Reshaping a Nanobody Against a NifU Domain

The surface this nanobody covers is a helical face, rich in small and nonpolar side chains, bordered by loops. It belongs to the target, a bacterial NIF system FeS cluster assembly NifU N-terminal domain-containing protein. Every structure and binding outcome here comes from computation rather than measurement.

Target sequence: MQKNEYAENTDSLQKPKNMYRMNDPDGSAYIKGLCGDSMEMYLVIQDDFVKETSFFTDGCTVSIACGATVTMLAKGKRVMDVLRLSPADVLAVLPDLPEGNVHCAILAIMTLHKALADYLLSRQA

Starting nanobody: QVQLQESGGGLVQAGGSLRLSCAASGSIFDYYSMTWYRQAPGKQREWVATMIDDVFFMYASSVEGRFTLSRDNAKNTVYLQMNSLKPEDTAVYYCNLIQGGNSYWGQGTQVTVSS

Predicted starting complex, target first:
């Protein structure tokens, strides 16, 4: 696999429609990864299901792909099923992710789980 | 469950164009990814292009600028427009759909590009 294939070969790349910061989420999180890239996740949860998702990243095309994938996998799932999502699920969707970029999948999943934890803690009264 | 049918393959001269279709039927979610792979005789299957959700598209370097993905939501069909075809694009092209953590494959469609 070529180095940087995702980053350099996406000239026609459009931003995912859900790449934005959400103003009024039910759960949200921010993590700055080891490579310096950051990931933000935002969740709207209704009746124990993820109704809406968004993400934001200042990272490269691979980070954008991971964020788009993680939010796609989470949307429409019940909260407890989202907890089962792992970096392996992201890698199954993204073909031949370079080994040096696997941390992007990990970062996206960690951020999703942290956003879910934020929701779960906030609903306890 | 989900069934995929590729179509649009055929024989074309170098420099020509083809449009492949991957039509999905069954219980199709609003949110899925669709990937095209290709496999030439005696070679490993290689990634060609991926659509994540409905607007995020990625292409292998060997096809970027020549191939374009698009989607018809009303027909649950994803298209691969292949322009400026080369003999090295000759392969069986397969579509792969992933939704809800499950993977589905089509049967493939042959593309042959003559020099």
């Amino acid at each position: 696999m070529q180095k940087n294939e995702y980053a350099e070969n996406t000239d026609s790349l459009q931003k995912p429609k859900n790449m934005y910061r959400m103003n009024d989420p039910d759960g949200s999180a921010y993590i700055k990864g080891l490579c310096g890239d950051s990931m933000e996740m935002y969740l709207v949860i209704q009746d124990d299901f993820v109704k809406e998702t968004s993400f934001f990243t200042d990272g490269c095309t691979v980070s954008i792909a991971c964020g788009a994938t993680v939010t796609m996998l989470a949307k429409g799932k019940r909260v407890m099923d989202v907890l089962r999502l792992s970096p392996a699920d992201v890698l199954a969707v993204l073909p031949d992710l370079p080994e040096g970029n696997v941390h992007c999948a990990i970062l996206a999943i960690m951020t999703l789980h942290k956003a879910l934890a934020d929701y779960l803690l906030s609903r306890q009264a | 469950q989900v069934q995929l049918q590729e179509s649009g393959g055929g024989l074309v001269q170098a420099g020509g164009s083809l449009r492949l279709s991957c039509a999905a039927s069954g219980s199709i979610f609003d949110y899925y990814s669709m990937t095209w792979y290709r496999q030439a005789p005696g070679k490993q299957r290689e990634w060609v292009a991926t659509m994540i959700d409905d607007v995020f598209f990625m292409y292998a370097s060997s096809v970027e600028g020549r191939f374009t993905l698009s989607r018809d939501n009303a027909k649950n069909t994803v298209y691969l427009q292949m322009n400026s075809l080369k003999p090295e694009d000759t392969a069986v092209y397969y579509c792969n759909l992933i939704q809800g953590g499950n993977s589905y494959w089509g049967q493939g469609t042959q593309v042959t590009v003559s020099s």

Numbering is sequential along each chain, not an antibody scheme. Target residues are identified as such; all others are the nanobody's. Each mutant is made from, and compared with, the best design so far, called the template.

At the start, CDR2 supplies much of the contact: I52 rests on target A68, D54 pairs with target K17, and F56 lies against target P16, T61, I64 and A65. Framework W47 meets target Y6 and P95, and I98 in CDR3 meets target V93.

What do T50V, I52N, F57V and Y59Q do together? The modelled interface is about as good as before. The pose shifts, polar N52 only grazes target A68, and F56 leaves target I64, but Q59 gains a backbone hydrogen bond to target N9. Gains and losses may cancel.

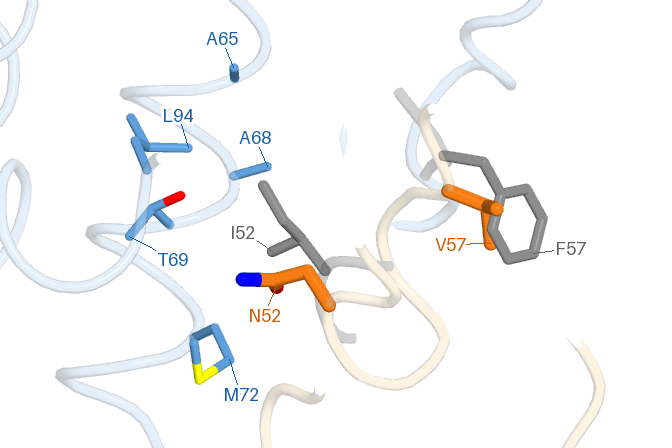
I52N and F57V near target A68, T69 and M72, with old side chains gray, new ones orange and target residues blue. In every panel, a dashed line is a polar contact in that particular model; some don't hold up in repeat predictions, and the text doesn't count them.

How does a mutant with Y31W, I52R, V55I and Y59D fare? It is expected to hurt. No reliable placement emerges, so contacts cannot say why, though arginine is a doubtful substitute for isoleucine against nonpolar target A68.

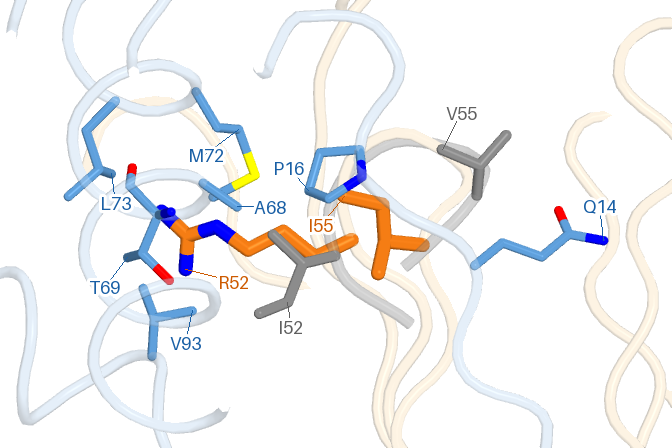
I52R and V55I laid onto the template's pose, near target P16, A68 and M72.

What about I52L with V55A? The prediction hardly moves. L52 rests on target A65 instead of A68, while A55 gives up target P16 and just brushes target Q14. Valine's contact appears dispensable here.

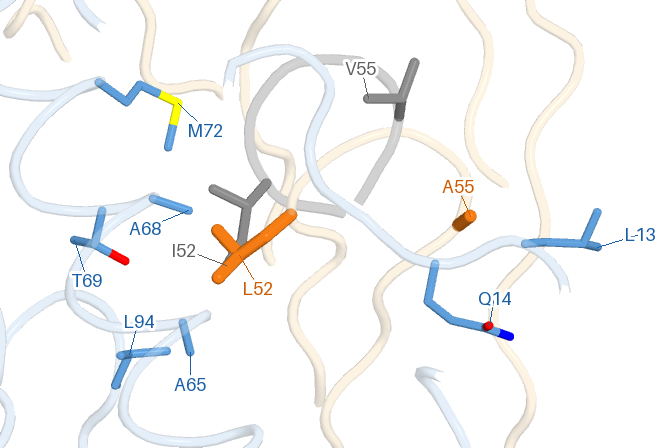
I52L and V55A near target Q14, A65 and A68.

Does Y59W alone matter? The modelled interface holds level. Tyrosine only skimmed the target, whereas tryptophan lies along target A7, E8 and N9, with a hydrogen bond between its backbone and that of target A7. Extra contact need not bring a gain.

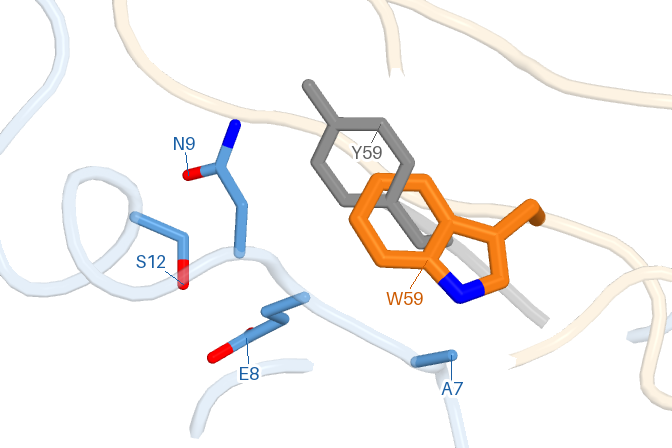
Y59W beside target A7, E8 and N9.

What follows from Y31I, Y32L, V55E and F56W? The modelled interface deteriorates. The binder's position becomes uncertain. Enlarging the ring at 56 or putting a charge beside target P16 could be responsible, but neither is tested alone.

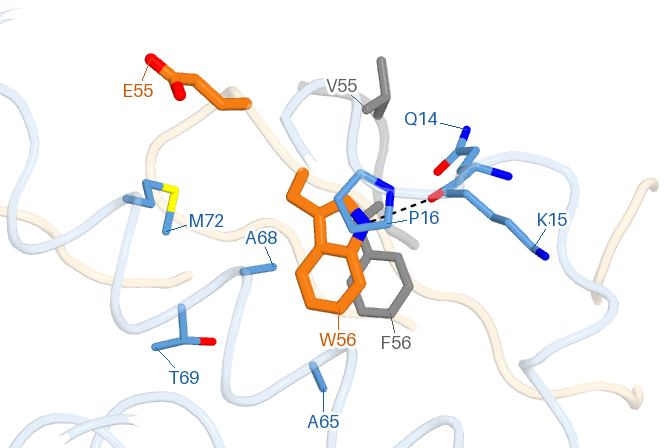
F56W and V55E near target P16, A65 and A68.

And V55F by itself? It is expected to make little difference. That result carries doubt, because the mutant cannot be placed reliably, leaving it unknown whether the ring takes over valine's contact with target P16.

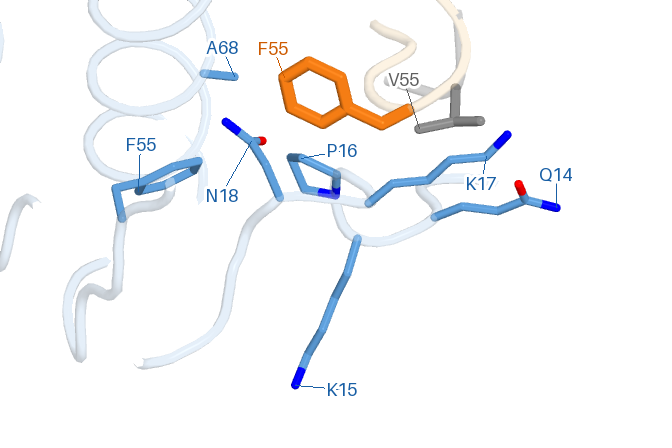
V55F laid onto the template's pose, near target P16, K17 and N18.

How do Y32R, F56E, F57L and G101L combine? They are expected to hurt, and yield no dependable pose. F56E is a plausible culprit, since it puts a carboxylate where a ring covered target P16, I64 and A65.

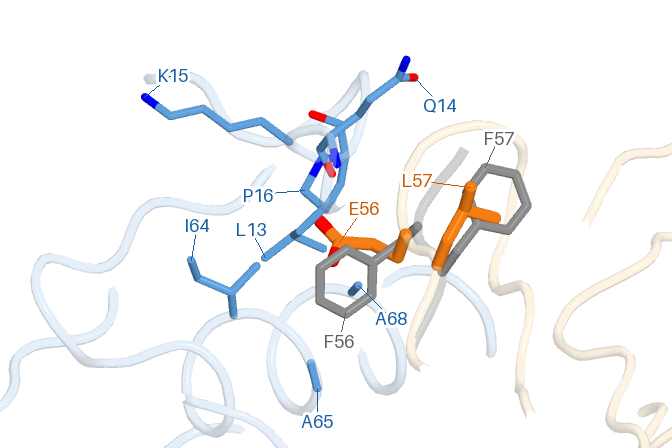
F56E and F57L laid onto the template's pose, near target P16, I64 and A65.

What happens with I52F alone? The modelled interface improves greatly. The ring keeps target A68 and adds target T69, probably because a broad nonpolar group suits these small helix residues. The pose also shifts: W47 reaches target L94, S61 forms a backbone hydrogen bond with target E5, and F56 trades target A65 for K15. This mutant becomes the template.

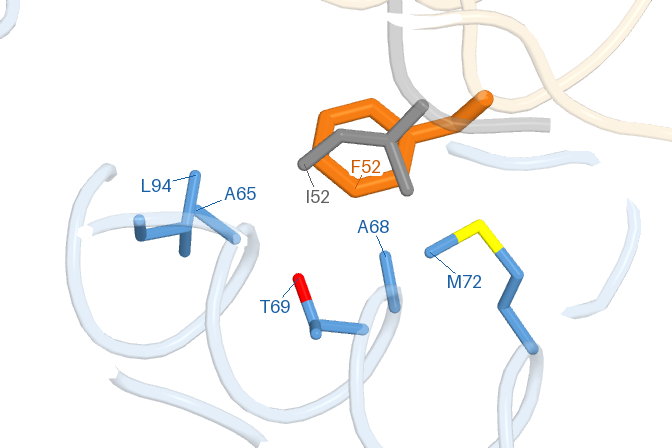
I52F near target A68, T69 and M72.

Where do Y31E, F52Y, D53E and Y59E lead? The modelled interface deteriorates sharply. In the template, Y31 touches target K75 and D53 hydrogen-bonds to the backbone of target K17; the mutant has no trustworthy pose to compare. Added negative charge or a buried hydroxyl at 52 might be the cost.

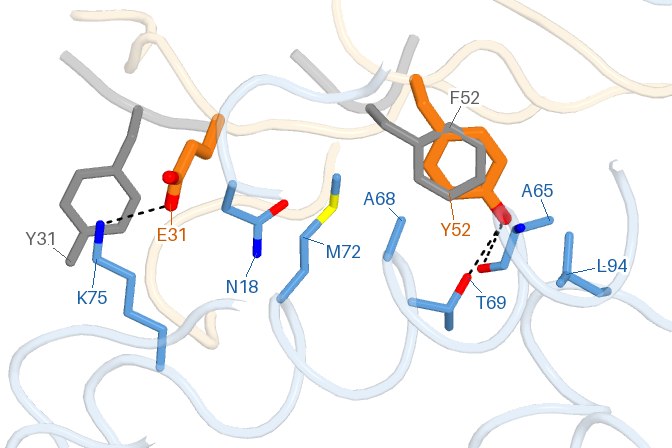
F52Y and Y31E near target A68, T69 and K75.

What is the effect of Y31T with D54N? The pair is expected to hurt badly. Asparagine cannot keep the salt bridge to target K17, and threonine may fall short of target K75. With the pose uncertain, the two effects cannot be separated.

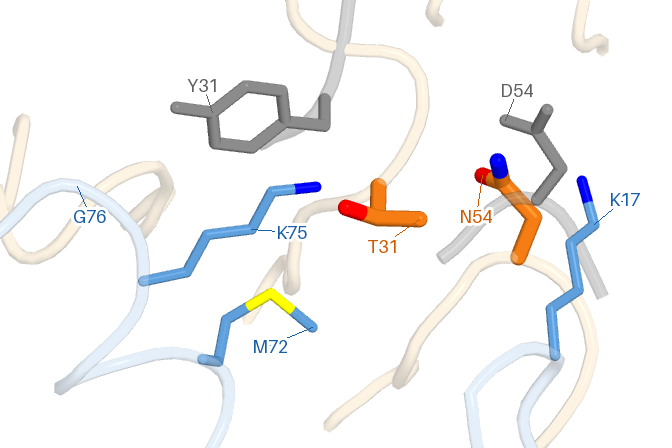
Y31T and D54N near target K17 and K75.

Does M58L shift the balance? The modelled interface is essentially unchanged. Methionine meets target Y6, T61 and A65, and leucine meets target E8 and A65, so one medium-sized nonpolar chain seems to substitute for another.

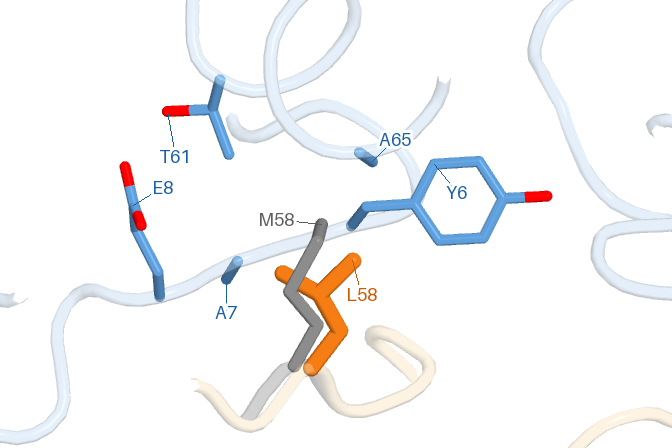
M58L near target Y6, E8 and A65.

What comes of Y31S, F52I, V55N and M58L together? The modelled interface improves. Where V55 lay against target Q14 and K17, N55 rests on target P16 and hydrogen-bonds to target N18 and the backbone of target K17, a sensible use of an amide beside a polar loop. I52 now spans target A65, A68, M72 and L94, and L58 meets target Y6 and A65. S31 gives up target K75, so that contact is not essential. No single replacement can take the credit, and all four enter the template.

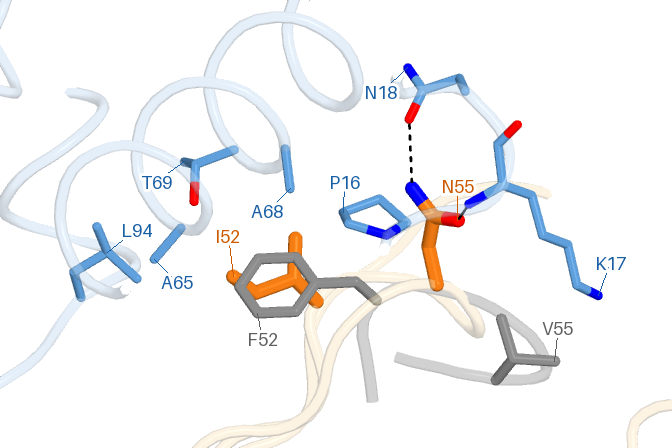
F52I and V55N near target K17, N18, A65 and A68.

How does the template respond to T50L, D53Y, D54P and I98S? The modelled interface deteriorates severely. The binder adopts a different pose, in which L50 reaches target P95 but Y53 scarcely meets target M72, P54 has no stable partner, and S98 only skims target V93. Loss of nonpolar contact at 98 and a proline constraining CDR2 could both contribute.

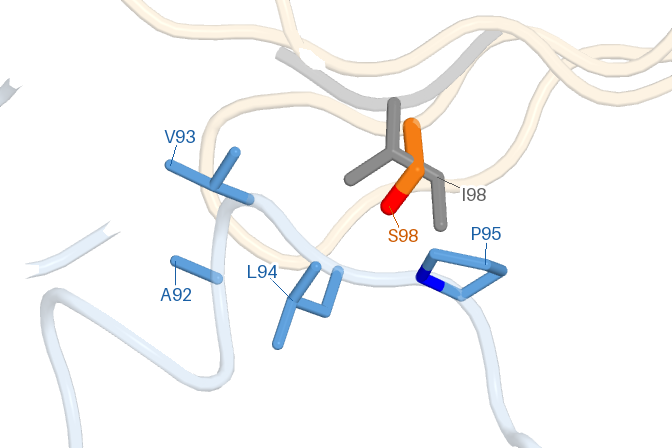
I98S near target V93 and P95, with the old binder laid onto the new pose.

What about L58F with G100N? They are expected to help. F58 keeps target Y6 and A65 and extends to target P95, which T35 and T50 now also touch; I52 exchanges target L94 for T69. Aromatic rings sit well against proline and N100 has no lasting contact, so F58 is the likelier cause, though it is not isolated. Both replacements are carried forward.

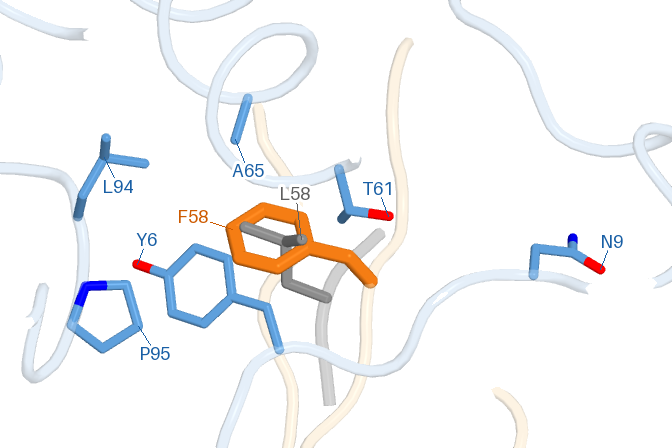
L58F near target Y6, A65 and P95.

What does I98V do alone? It is expected to hurt. Both side chains touch target V93, so the contact partners do not explain it; perhaps the shorter valine fits less snugly.

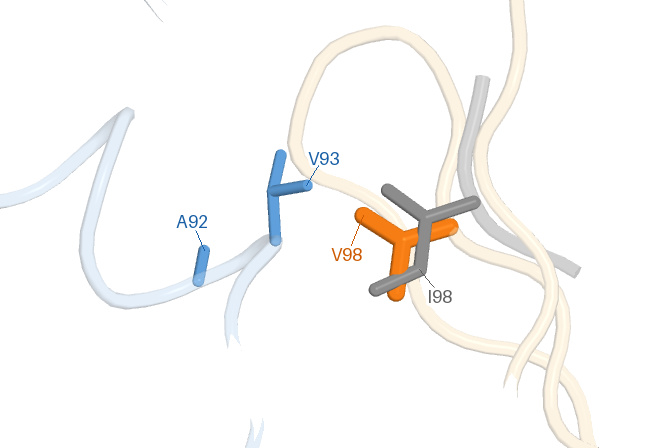
I98V beside target A92 and V93.

How do I28V, D54E, F57M and F58L turn out? The modelled interface deteriorates greatly. E54 forms a salt bridge with target K17 in place of a backbone hydrogen bond, but L58 retains only target Y6. T35 leaves target P95, and E46 and W47 lose their hydrogen bonds to target N4. The salt bridge apparently cannot offset these losses.

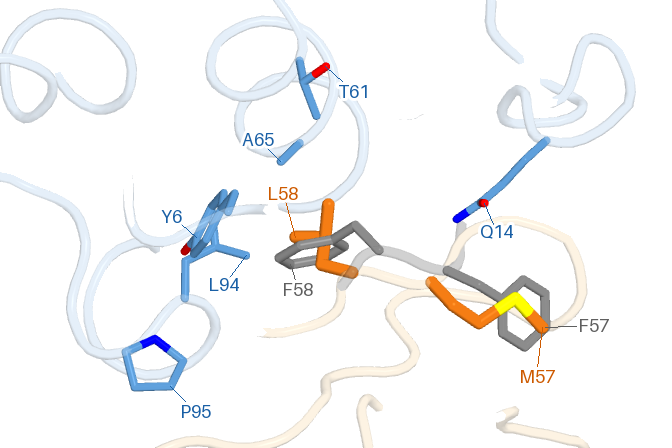
F58L and F57M near target Y6, Q14, A65 and P95.

What results from T35W, I52Q, F56V and F58L? They are expected to hurt considerably, and the pose becomes unreliable. The set shrinks both rings that meet target A65, makes 52 polar and adds bulk beside target P95; any of these could matter.

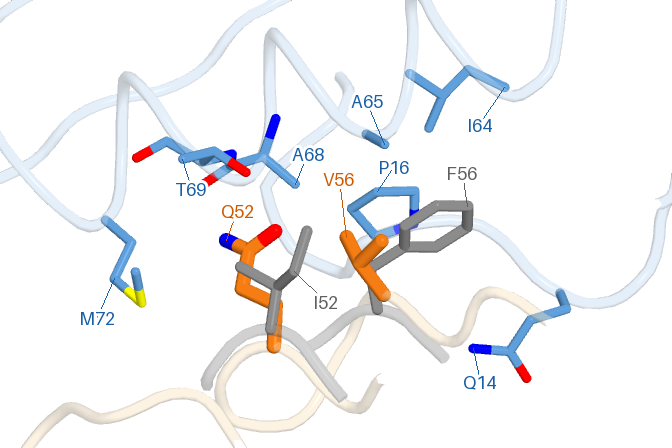
F56V and I52Q laid onto the template's pose, near target P16, A65 and A68.

What does T50I do by itself? The modelled interface deteriorates. Isoleucine keeps target P95 and adds target Y6, but T35 and F58 lose target P95 and F56 loses target T61. The larger side chain seems to displace its neighbours.

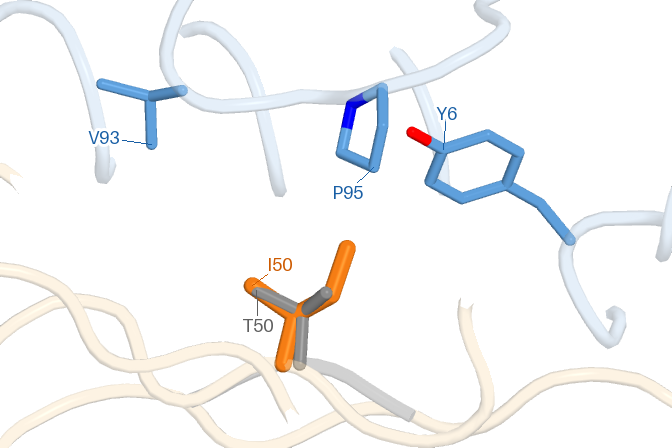
T50I near target Y6, V93 and P95.

The best design overall is the L58F and G100N mutant. It differs from the start by Y31S, V55N, M58F and G100N, with position 52 back at isoleucine. Its predicted interface is confident and far better than the starting one.

Final nanobody: QVQLQESGGGLVQAGGSLRLSCAASGSIFDSYSMTWYRQAPGKQREWVATMIDDNFFFYASSVEGRFTLSRDNAKNTVYLQMNSLKPEDTAVYYCNLIQNGNSYWGQGTQVTVSS

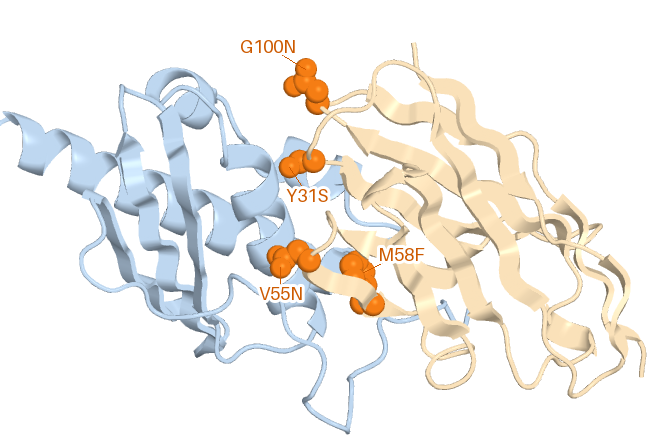
The final complex, with the target pale blue, the nanobody pale orange and side chains that differ from the start as orange spheres.

The predictions favor a nonpolar CDR2 core over the target's helix. Position 52 suits isoleucine or phenylalanine, depending on its neighbours, against target A68 and T69. Phenylalanine at 56 bridges target P16 and the helix, while phenylalanine at 58 joins target Y6, A65 and P95. Around target P95, they favor W47 and Y37 alongside small threonines at 35 and 50, and against target V93, isoleucine at 98.

At the rim, they favor polar partners: D54 and N55 for the target loop holding K17 and N18, and backbone hydrogen bonds from Y59 and S61 to target A7 and E5. They argue against extra bulk at 50 and a shorter side chain at 98. Replacing F56 or D54, shrinking F58 and putting charge into the core also look risky, although those changes were only tried in combination with others.